# Designing a minibinder for DNA phosphorothioation-associated protein 4

Target, from Gammaproteobacteria: MSIEAKRLDDVRIRRPKQHDDLLLIFKQDKIFASNKNALVFAASLGFKKQQRQSFDESSEPIMLRIFDDNTDIPFIYSLALAETDDISMMTKNKFKEAVLIFEEYANGGLSYIRSVLDPATALVSLEAIISELDETNTEDMFKDW

Starting binder: RRRREIEEALRRFARALKSPPPSELEVLFLKRRIASPGIDERMRKKLEKKAEDLKERFEEFKEFLEEFQE

Structure prediction before any mutation:
Amino acid sequence: MSIEAKRLDDVRIRRPKQHDDLLLIFKQDKIFASNKNALVFAASLGFKKQQRQSFDESSEPIMLRIFDDNTDIPFIYSLALAETDDISMMTKNKFKEAVLIFEEYANGGLSYIRSVLDPATALVSLEAIISELDETNTEDMFKDW
Amino acid sequence: RRRREIEEALRRFARALKSPPPSELEVLFLKRRIASPGIDERMRKKLEKKAEDLKERFEEFKEFLEEFQE
């Protein structure tokens, strides 16, 4: 087992403390099954909107084992490559750097959601955001011929 | 030669994050839409297919990623 594999076992993914109330709403309203799912959604949205925000204060971090090896971990790596255009980000020894990018985009995505969210109808607001994103991309994919 | 092919595949996937909807957004949205009462059967089948395709894309990326890391 490599040293890189052992270091990955120790990785934890931080939650931006300023958005703890928003994450609680998402759980209480059953919008996301877990804080991990909410963070993955927020990071995707933050990247799409180009909203990356650093933060210092973390609430209780999430263990890496909670992230899905088949979808979530690949997403974190793919986001890091998309952000940096640096193929070395695909190495295990730079995974903590990829996690930082993910965390900051999740923070930015949560800030974006907060700016457009109606707390009384949070689910409807998120569905509208997703529906707008889905409607624009199918035709763009066919234009890459 | 094989290294360059893996790198190109990884880069192609990373570029797709900007063009199509983010796959996690679509997966979470589709799972909720599929479970909703009142969704018609034609729409449910379309959403199930799309969710399955997105999951397969990430599993393909994982295979290239693991090969790169070996």

All structures and binding outcomes here are computed predictions, not laboratory measurements.

## Ala14Leu + Phe61Tyr

Problem: Substitutions alter the binder; the partners they touch are target residues. Ala14 (helix 1) touches Leu81 and Ala82; Phe61 (helix 3) touches Pro74, Tyr77 and Ser78. Does this pair weaken predicted binding relative to the reference, the best design so far?

Solution: Yes, it does. The binder shifts and Leu14 loses Ala82. Tyr61 gains hydrogen bonds but loses Tyr77. Added bulk may disturb the fit.

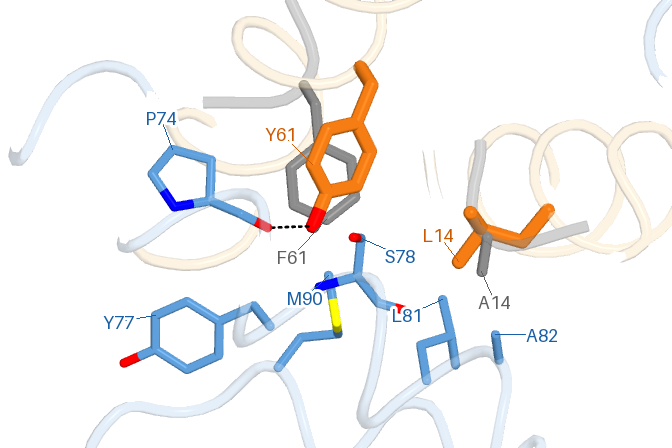
Phe61Tyr + Ala14Leu near Pro74, Tyr77 and Leu81, with old side chains gray, new ones orange and target residues blue. Each close-up shows one of several predicted models, with close polar atoms joined by dashes; only those that persist from model to model count as bonds in the text.

## Leu10Trp + Phe58Tyr

Problem: Leu10 (helix 1) touches Ile87 and Met90; Phe58 (helix 3) touches Thr71 and Phe75. Would swapping the reference for this design improve predicted binding?

Solution: No, a setback. The binder moves, Trp10 loses Met90, and Tyr58 hydrogen-bonds to Thr71's backbone but leaves Phe75. The polar bond probably cannot repay lost packing.

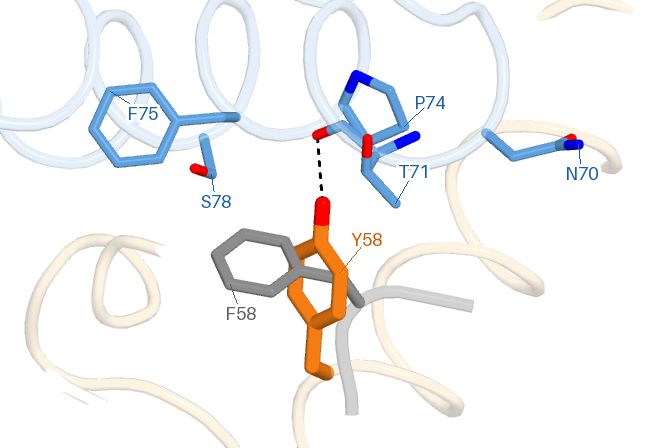
Phe58Tyr near target Thr71, Pro74 and Phe75.

## Leu28Ser + Lys62Asn + Leu65Phe

Problem: Leu28 (helix 2) lacks steady partners. In helix 3, Lys62 hydrogen-bonds to Asn70, and Leu65 touches Tyr77 and Met90. Is this design a predicted gain, loss or neutral change?

Solution: A large loss. No reliable bound arrangement emerges, so contacts cannot explain it.

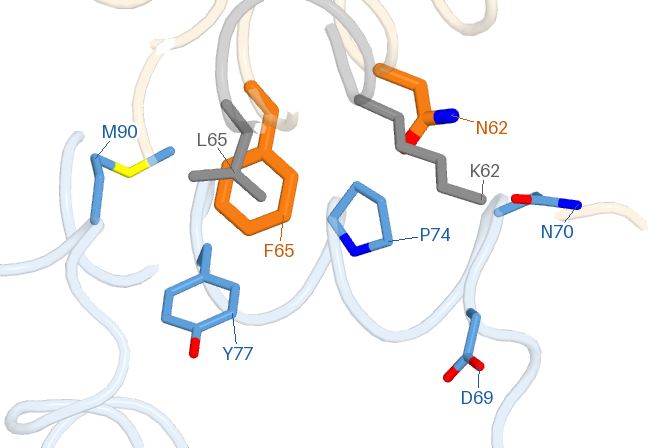
Lys62Asn + Leu65Phe near target Asn70, Tyr77 and Met90.

## Pro20Asn + Leu28Phe

Problem: Pro20, in the first loop, makes a backbone hydrogen bond with Lys48; Leu28 has no steady contact. Is this pair expected to increase affinity?

Solution: Yes, and it becomes the reference. The binder repositions, with Asn20 against Met141, Phe28 against Ile31 and Phe64 against Trp145. A freer loop and larger hydrophobic side chain may both help.

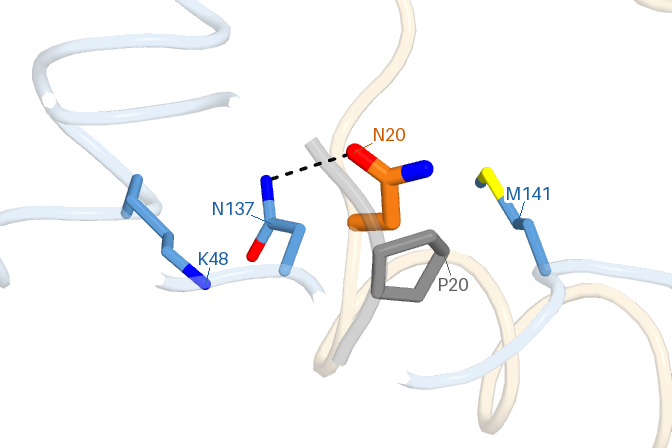
Pro20Asn near target Lys48 and Met141.

## Pro22Ser + Arg32Gly

Problem: In helix 2, Pro22 touches Met141 and Arg32 grazes Lys30 and Leu123. Which is predicted to bind more tightly, this design or the reference?

Solution: This design, which becomes the reference. Neither new residue makes firm contact, but binder Ala9 gains a backbone hydrogen bond with Trp145, and Glu26 reaches Ser44 and Leu45. The benefit may be indirect, through backbone flexibility.

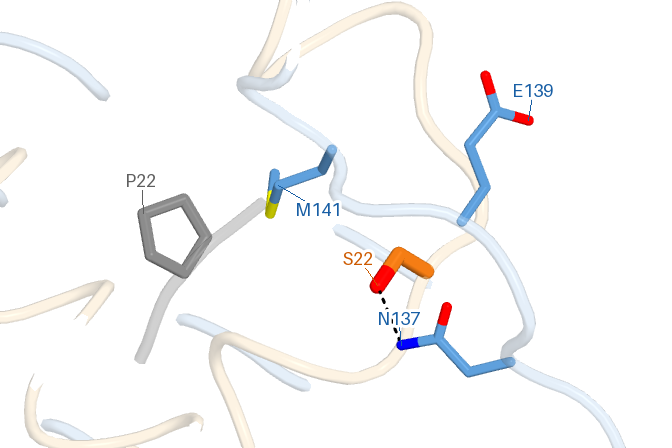
Pro22Ser near target Glu139 and Met141, with the old binder overlaid on the new pose.

## Leu17Phe + Arg33Ile

Problem: Leu17 (helix 1) touches Phe75 and Ser78. Arg33, in the second loop, hydrogen-bonds to Lys30's backbone and touches Ile31 and Phe32. Does this pair improve or worsen predicted binding?

Solution: It worsens it. Phe17 reaches Phe47 and Leu79 but leaves Ser78. Ile33 barely makes contact, and its side chain cannot hydrogen-bond, which may outweigh the added packing.

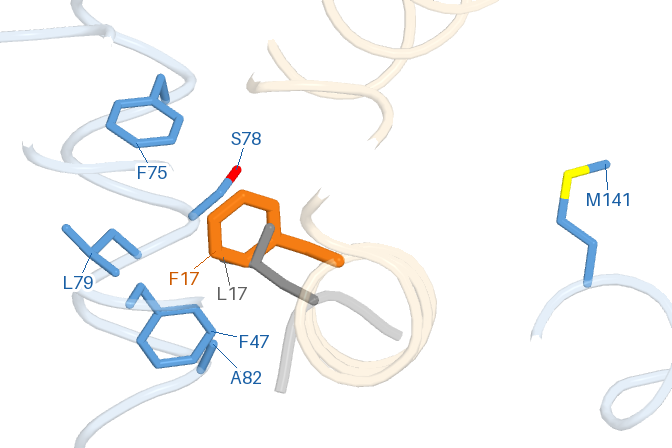
Leu17Phe near target Phe47, Phe75 and Leu79.

## Leu30Tyr + Phe58Trp + Glu59Asn

Problem: Leu30 (helix 2) touches Phe32, Phe41 and Ile130. Phe58 touches Thr71, Pro74 and Phe75, while neighboring Glu59 grazes Asn70. Do these substitutions weaken predicted binding?

Solution: Yes. Trp58 adds Ser78 and Asn59 still grazes Asn70, but the binder shifts and Tyr30 disengages. The larger rings may fit poorly.

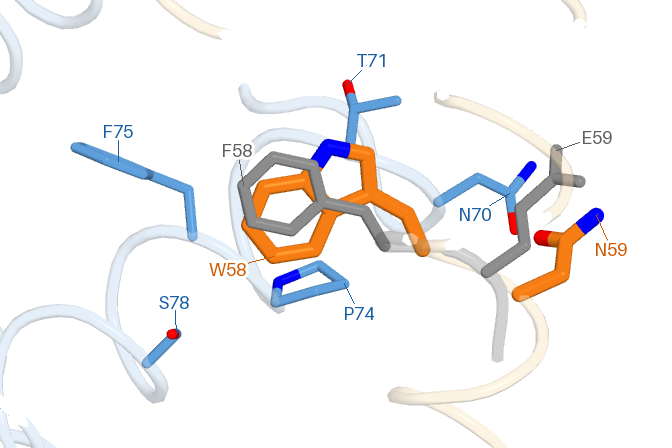
Phe58Trp + Glu59Asn near target Asn70, Phe75 and Ser78.

## Leu65Ala + Phe68Val

Problem: Late in helix 3, Leu65 touches Tyr77 and Met90; Phe68 touches Ile87, Met90 and Thr91. Would adopting this design improve predicted binding?

Solution: No, a major setback. Ala65 only brushes Met90, and Val68 loses contact. The shorter side chains probably leave this hydrophobic patch uncovered.

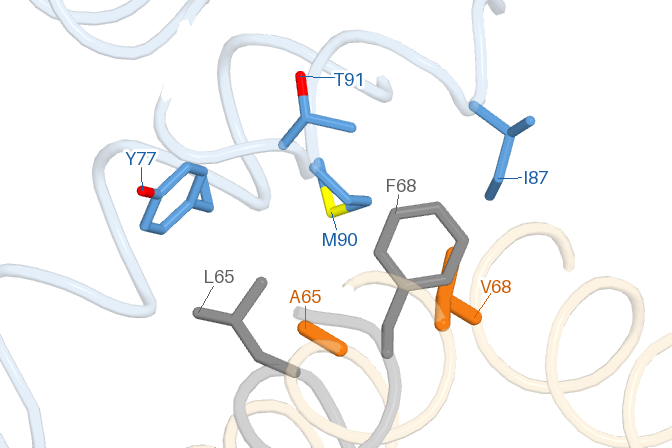
Phe68Val + Leu65Ala near target Tyr77, Ile87 and Met90.

## Leu10Ile + Phe29Met

Problem: Leu10 touches Ile87 and Met90; Phe29 (helix 2) touches Val40, Phe41, Ser44 and Phe75. Is the predicted result gain, loss or neutral?

Solution: Loss. Ile10 keeps its partners while Met29 holds none, suggesting that a flexible chain replaces the aromatic ring poorly.

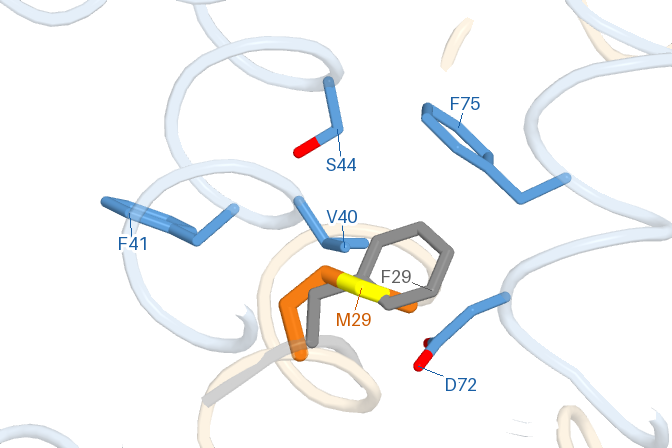
Phe29Met near target Val40, Phe41 and Phe75.

## Asn20Ser + Glu24Val + Leu25Val

Problem: Loop residue Asn20 and helix 2's Glu24 and Leu25 all touch Met141; Glu24 also lies near Asp140. Is an affinity increase expected?

Solution: Yes, and this becomes the reference. Ser20 touches Phe142, Val24 meets Phe75 and Phe142, and Val25 nestles among Phe41, Ser44, Leu45, Lys48 and Leu133. Relieved charge repulsion and better hydrophobic packing plausibly contribute.

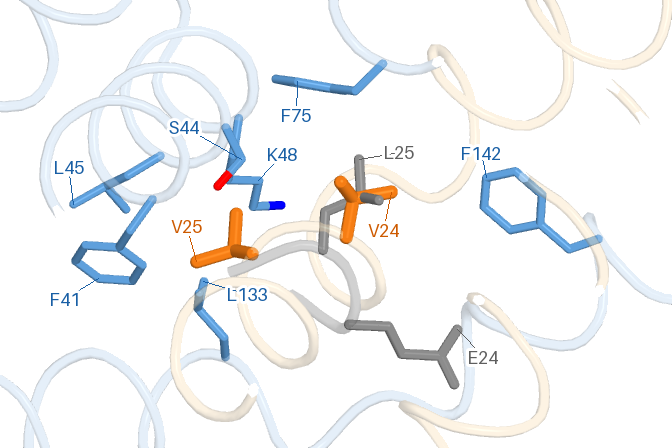
Leu25Val + Glu24Val near target Phe41, Phe75 and Phe142.

## Leu10Ile + Ser22Met + Phe68Glu

Problem: Leu10 and Phe68 share Ile87 and Met90; Ser22 hydrogen-bonds to Lys48. Which is predicted to bind more tightly, this design or the reference?

Solution: The reference, by far. Ile10 trades Met90 for Leu81, Met22 trades its hydrogen bond for Ile130 and Leu133, and Glu68 disengages. A charge likely suits that hydrophobic patch badly.

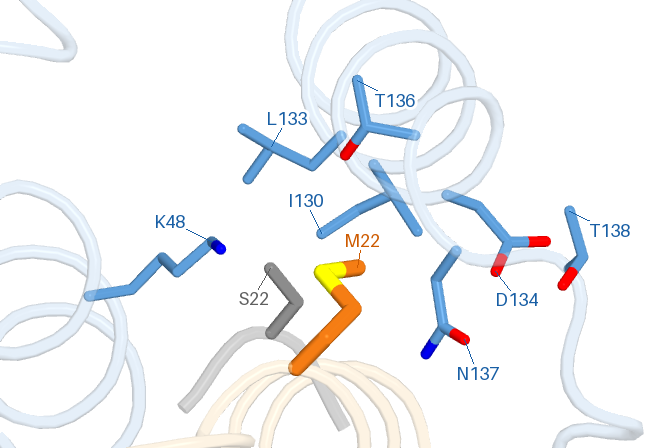
Ser22Met near target Lys48, Ile130 and Leu133.

## Phe64Ile + Phe68Tyr

Problem: In helix 3, Phe64 touches Trp145; Phe68 touches Ile87, Met90 and Thr91. Does this pair improve or worsen predicted binding?

Solution: Neither; the reference stays. Ile64 retains Trp145, and Tyr68 retains Ile87 and Met90, apparently preserving enough hydrophobic contact.

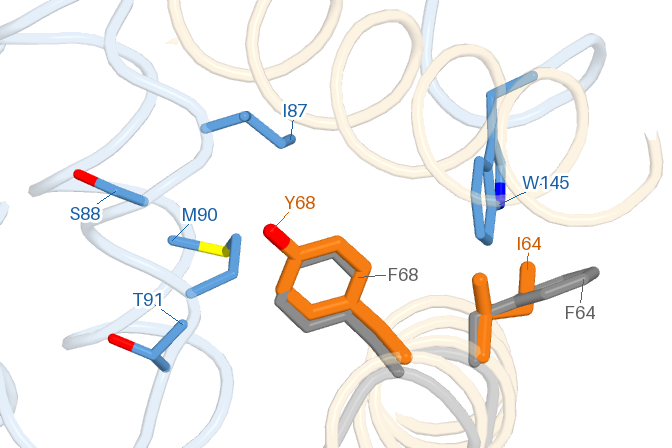
Phe68Tyr + Phe64Ile near target Ile87, Met90 and Trp145.

## Glu7Ala + Phe58Asp + Phe68Tyr

Problem: Glu7 (helix 1) and Phe68 touch Ile87; Phe58 covers Thr71, Pro74 and Phe75. Do these substitutions weaken predicted binding?

Solution: Yes, greatly. The binder shifts: Ala7 grazes Met90, Asp58 disengages, and Tyr68 moves to Asn70 and Pro74. Since Tyr68 was tolerated earlier, replacing Phe58's ring with a charge is the likeliest cause.

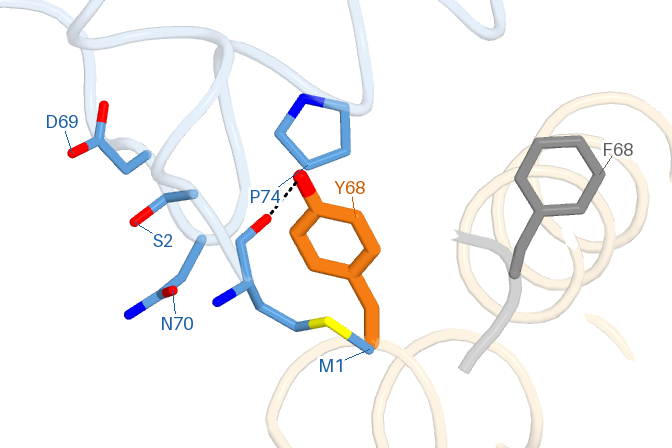
Phe68Tyr near target Asn70 and Pro74, with the old binder overlaid on the new pose.

## Ala16Ser + Ser20Pro

Problem: Ala16 (helix 1) touches Met141 and Phe142; Ser20 also touches Phe142. Would replacing the reference with this design improve predicted binding?

Solution: No, a major setback. Ser16 loses contact, Pro20 merely brushes Lys48, and binder Phe13 loses Phe142 and Trp145. Added polarity and a stiffer loop may dislodge the target's tail.

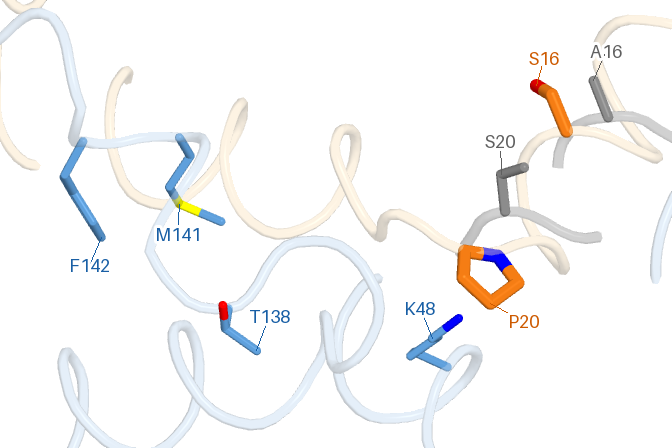
Ser20Pro + Ala16Ser near target Lys48, Met141 and Phe142.

## Leu17Ala + Phe61Leu

Problem: Leu17 touches Phe47, Phe75, Ser78, Leu79 and Phe142; Phe61 touches Pro74, Tyr77, Ser78 and Trp145. Is the prediction gain, loss or neutral?

Solution: A large loss. Ala17 only skims Phe47 and Ser78, and Leu61 keeps just Pro74. Shrinking both probably hollows out the interface core.

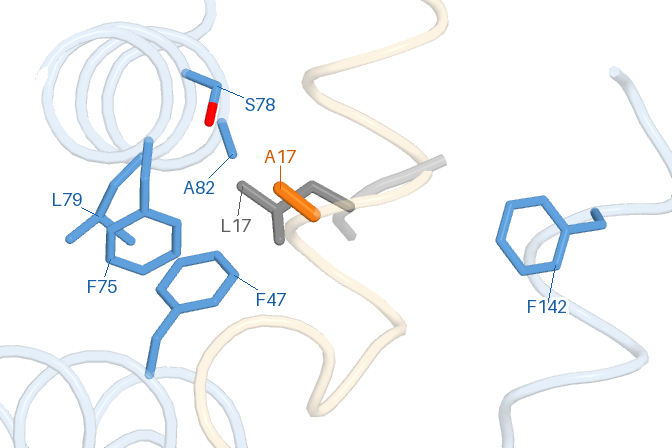
Leu17Ala near target Phe47, Phe75 and Ser78.

## Ala16Phe + Val25Tyr + Lys62Ala

Problem: Ala16 touches Met141 and Phe142, Val25 sits between Phe41 and Leu133, and Lys62 hydrogen-bonds to Asn70. Is affinity expected to increase?

Solution: No; a large decrease is expected. Tyr25 adds Ile130, but Phe16 barely reaches its partners and Ala62 loses the hydrogen bond. Crowding at the target's tail may contribute.

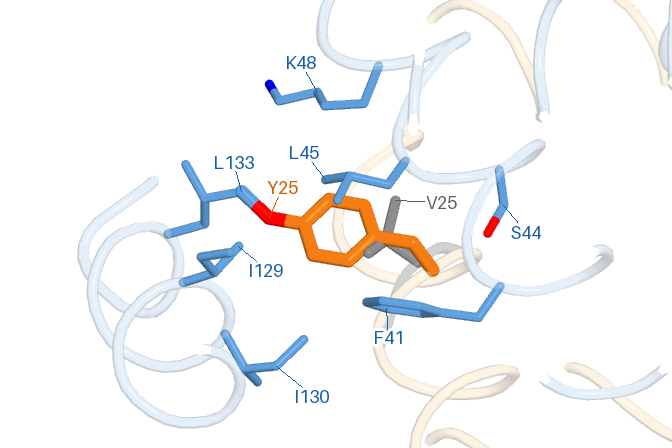
Val25Tyr near target Phe41, Ile130 and Leu133.

## Glu7Ile + Lys50His

Problem: Glu7 touches Ile87; Lys50 (helix 3) forms a salt bridge with Asp134. Is this design or the reference predicted to bind more tightly?

Solution: Neither; they look equivalent, and the reference stays. Ile7 keeps Ile87 while His50 loses contact, suggesting the salt bridge is dispensable.

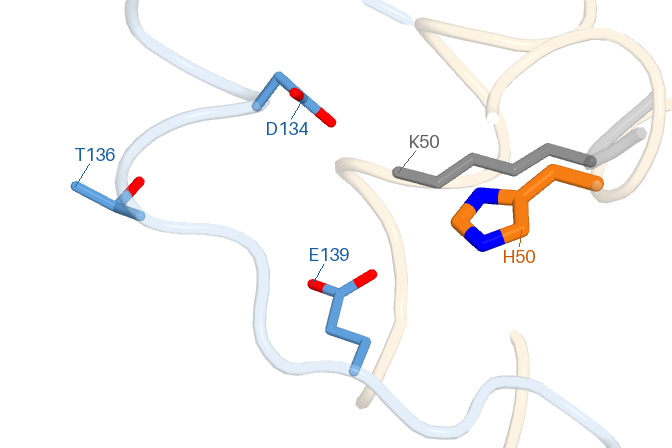
Lys50His near target Asp134.

## Val24Ala + Phe58Asn

Problem: Val24 touches Phe75 and Phe142; Phe58 touches Thr71, Pro74 and Phe75. Does this pair improve or worsen predicted binding?

Solution: It worsens it sharply. Ala24 and Asn58 make only glancing contacts, probably leaving target Phe75 poorly buried.

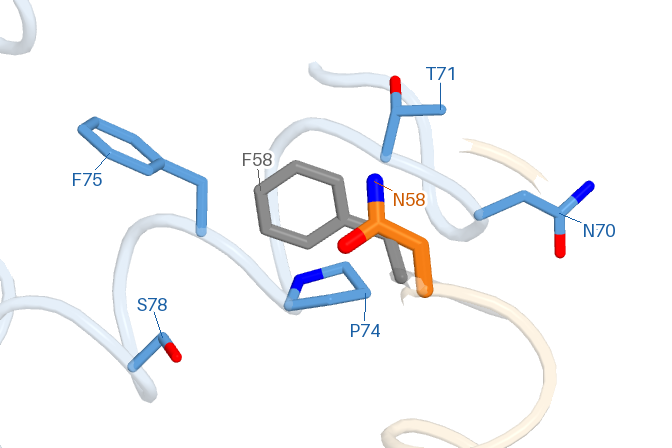
Phe58Asn near target Thr71, Pro74 and Phe75.

## Leu10Met + Leu54Arg

Problem: Leu10 touches Ile87 and Met90; Leu54 (helix 3) touches Phe142. Does this pair weaken predicted binding?

Solution: No, it looks unaffected, and the reference stays. Met10 keeps both partners, while Arg54 grazes Asp140 and Phe142. New contacts from binder Lys31, Ser36 and Pro37 may offset lost packing.

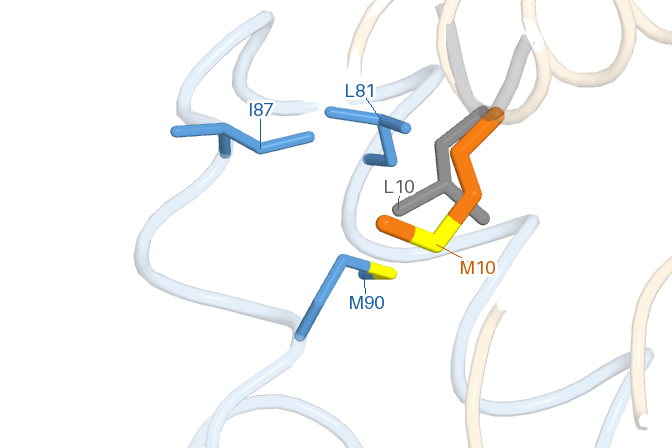
Leu10Met near target Ile87 and Met90.

## What this target wants

The best design carries Pro20Ser, Pro22Ser, Glu24Val, Leu25Val, Leu28Phe and Arg32Gly, and is predicted to bind far better than the starting binder.

Final binder: RRRREIEEALRRFARALKSSPSSVVEVFFLKGRIASPGIDERMRKKLEKKAEDLKERFEEFKEFLEEFQE

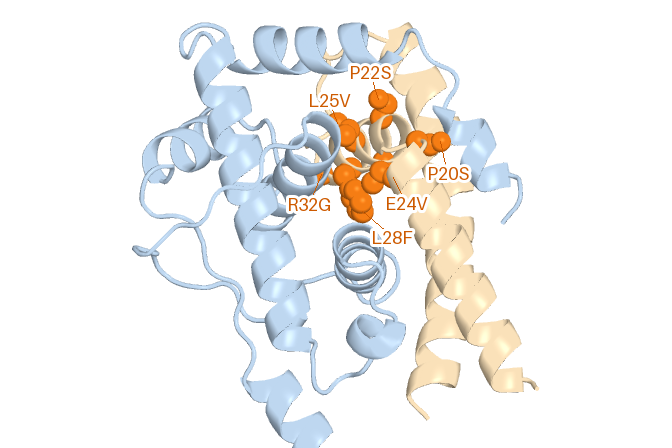
The final complex, with the target pale blue, the binder pale orange and changed side chains as orange spheres.

Substitutions always came in groups, so individual preferences are inferences. The predictions favor a broad hydrophobic interface. Binder Leu17, Val24, Phe58 and Phe61 cover the target's Pro74–Leu79 stretch, while Val25 and Phe29 flank target Phe41. Target Ile87 and Met90 suit leucine or methionine at binder position 10, leucine at 65 and an aromatic ring at 68. Small Ala16 and Ser20 accommodate the target's tail around Phe142.

Hydrogen bonds from binder Ser22, Arg33 and Lys62 look worth keeping, whereas positions 7, 50, 54 and 64 seem more tolerant. The predictions argue against proline at 20, acidic residues at 24, 58 or 68, shrinking the core side chains, and replacing Phe58, even with another aromatic residue.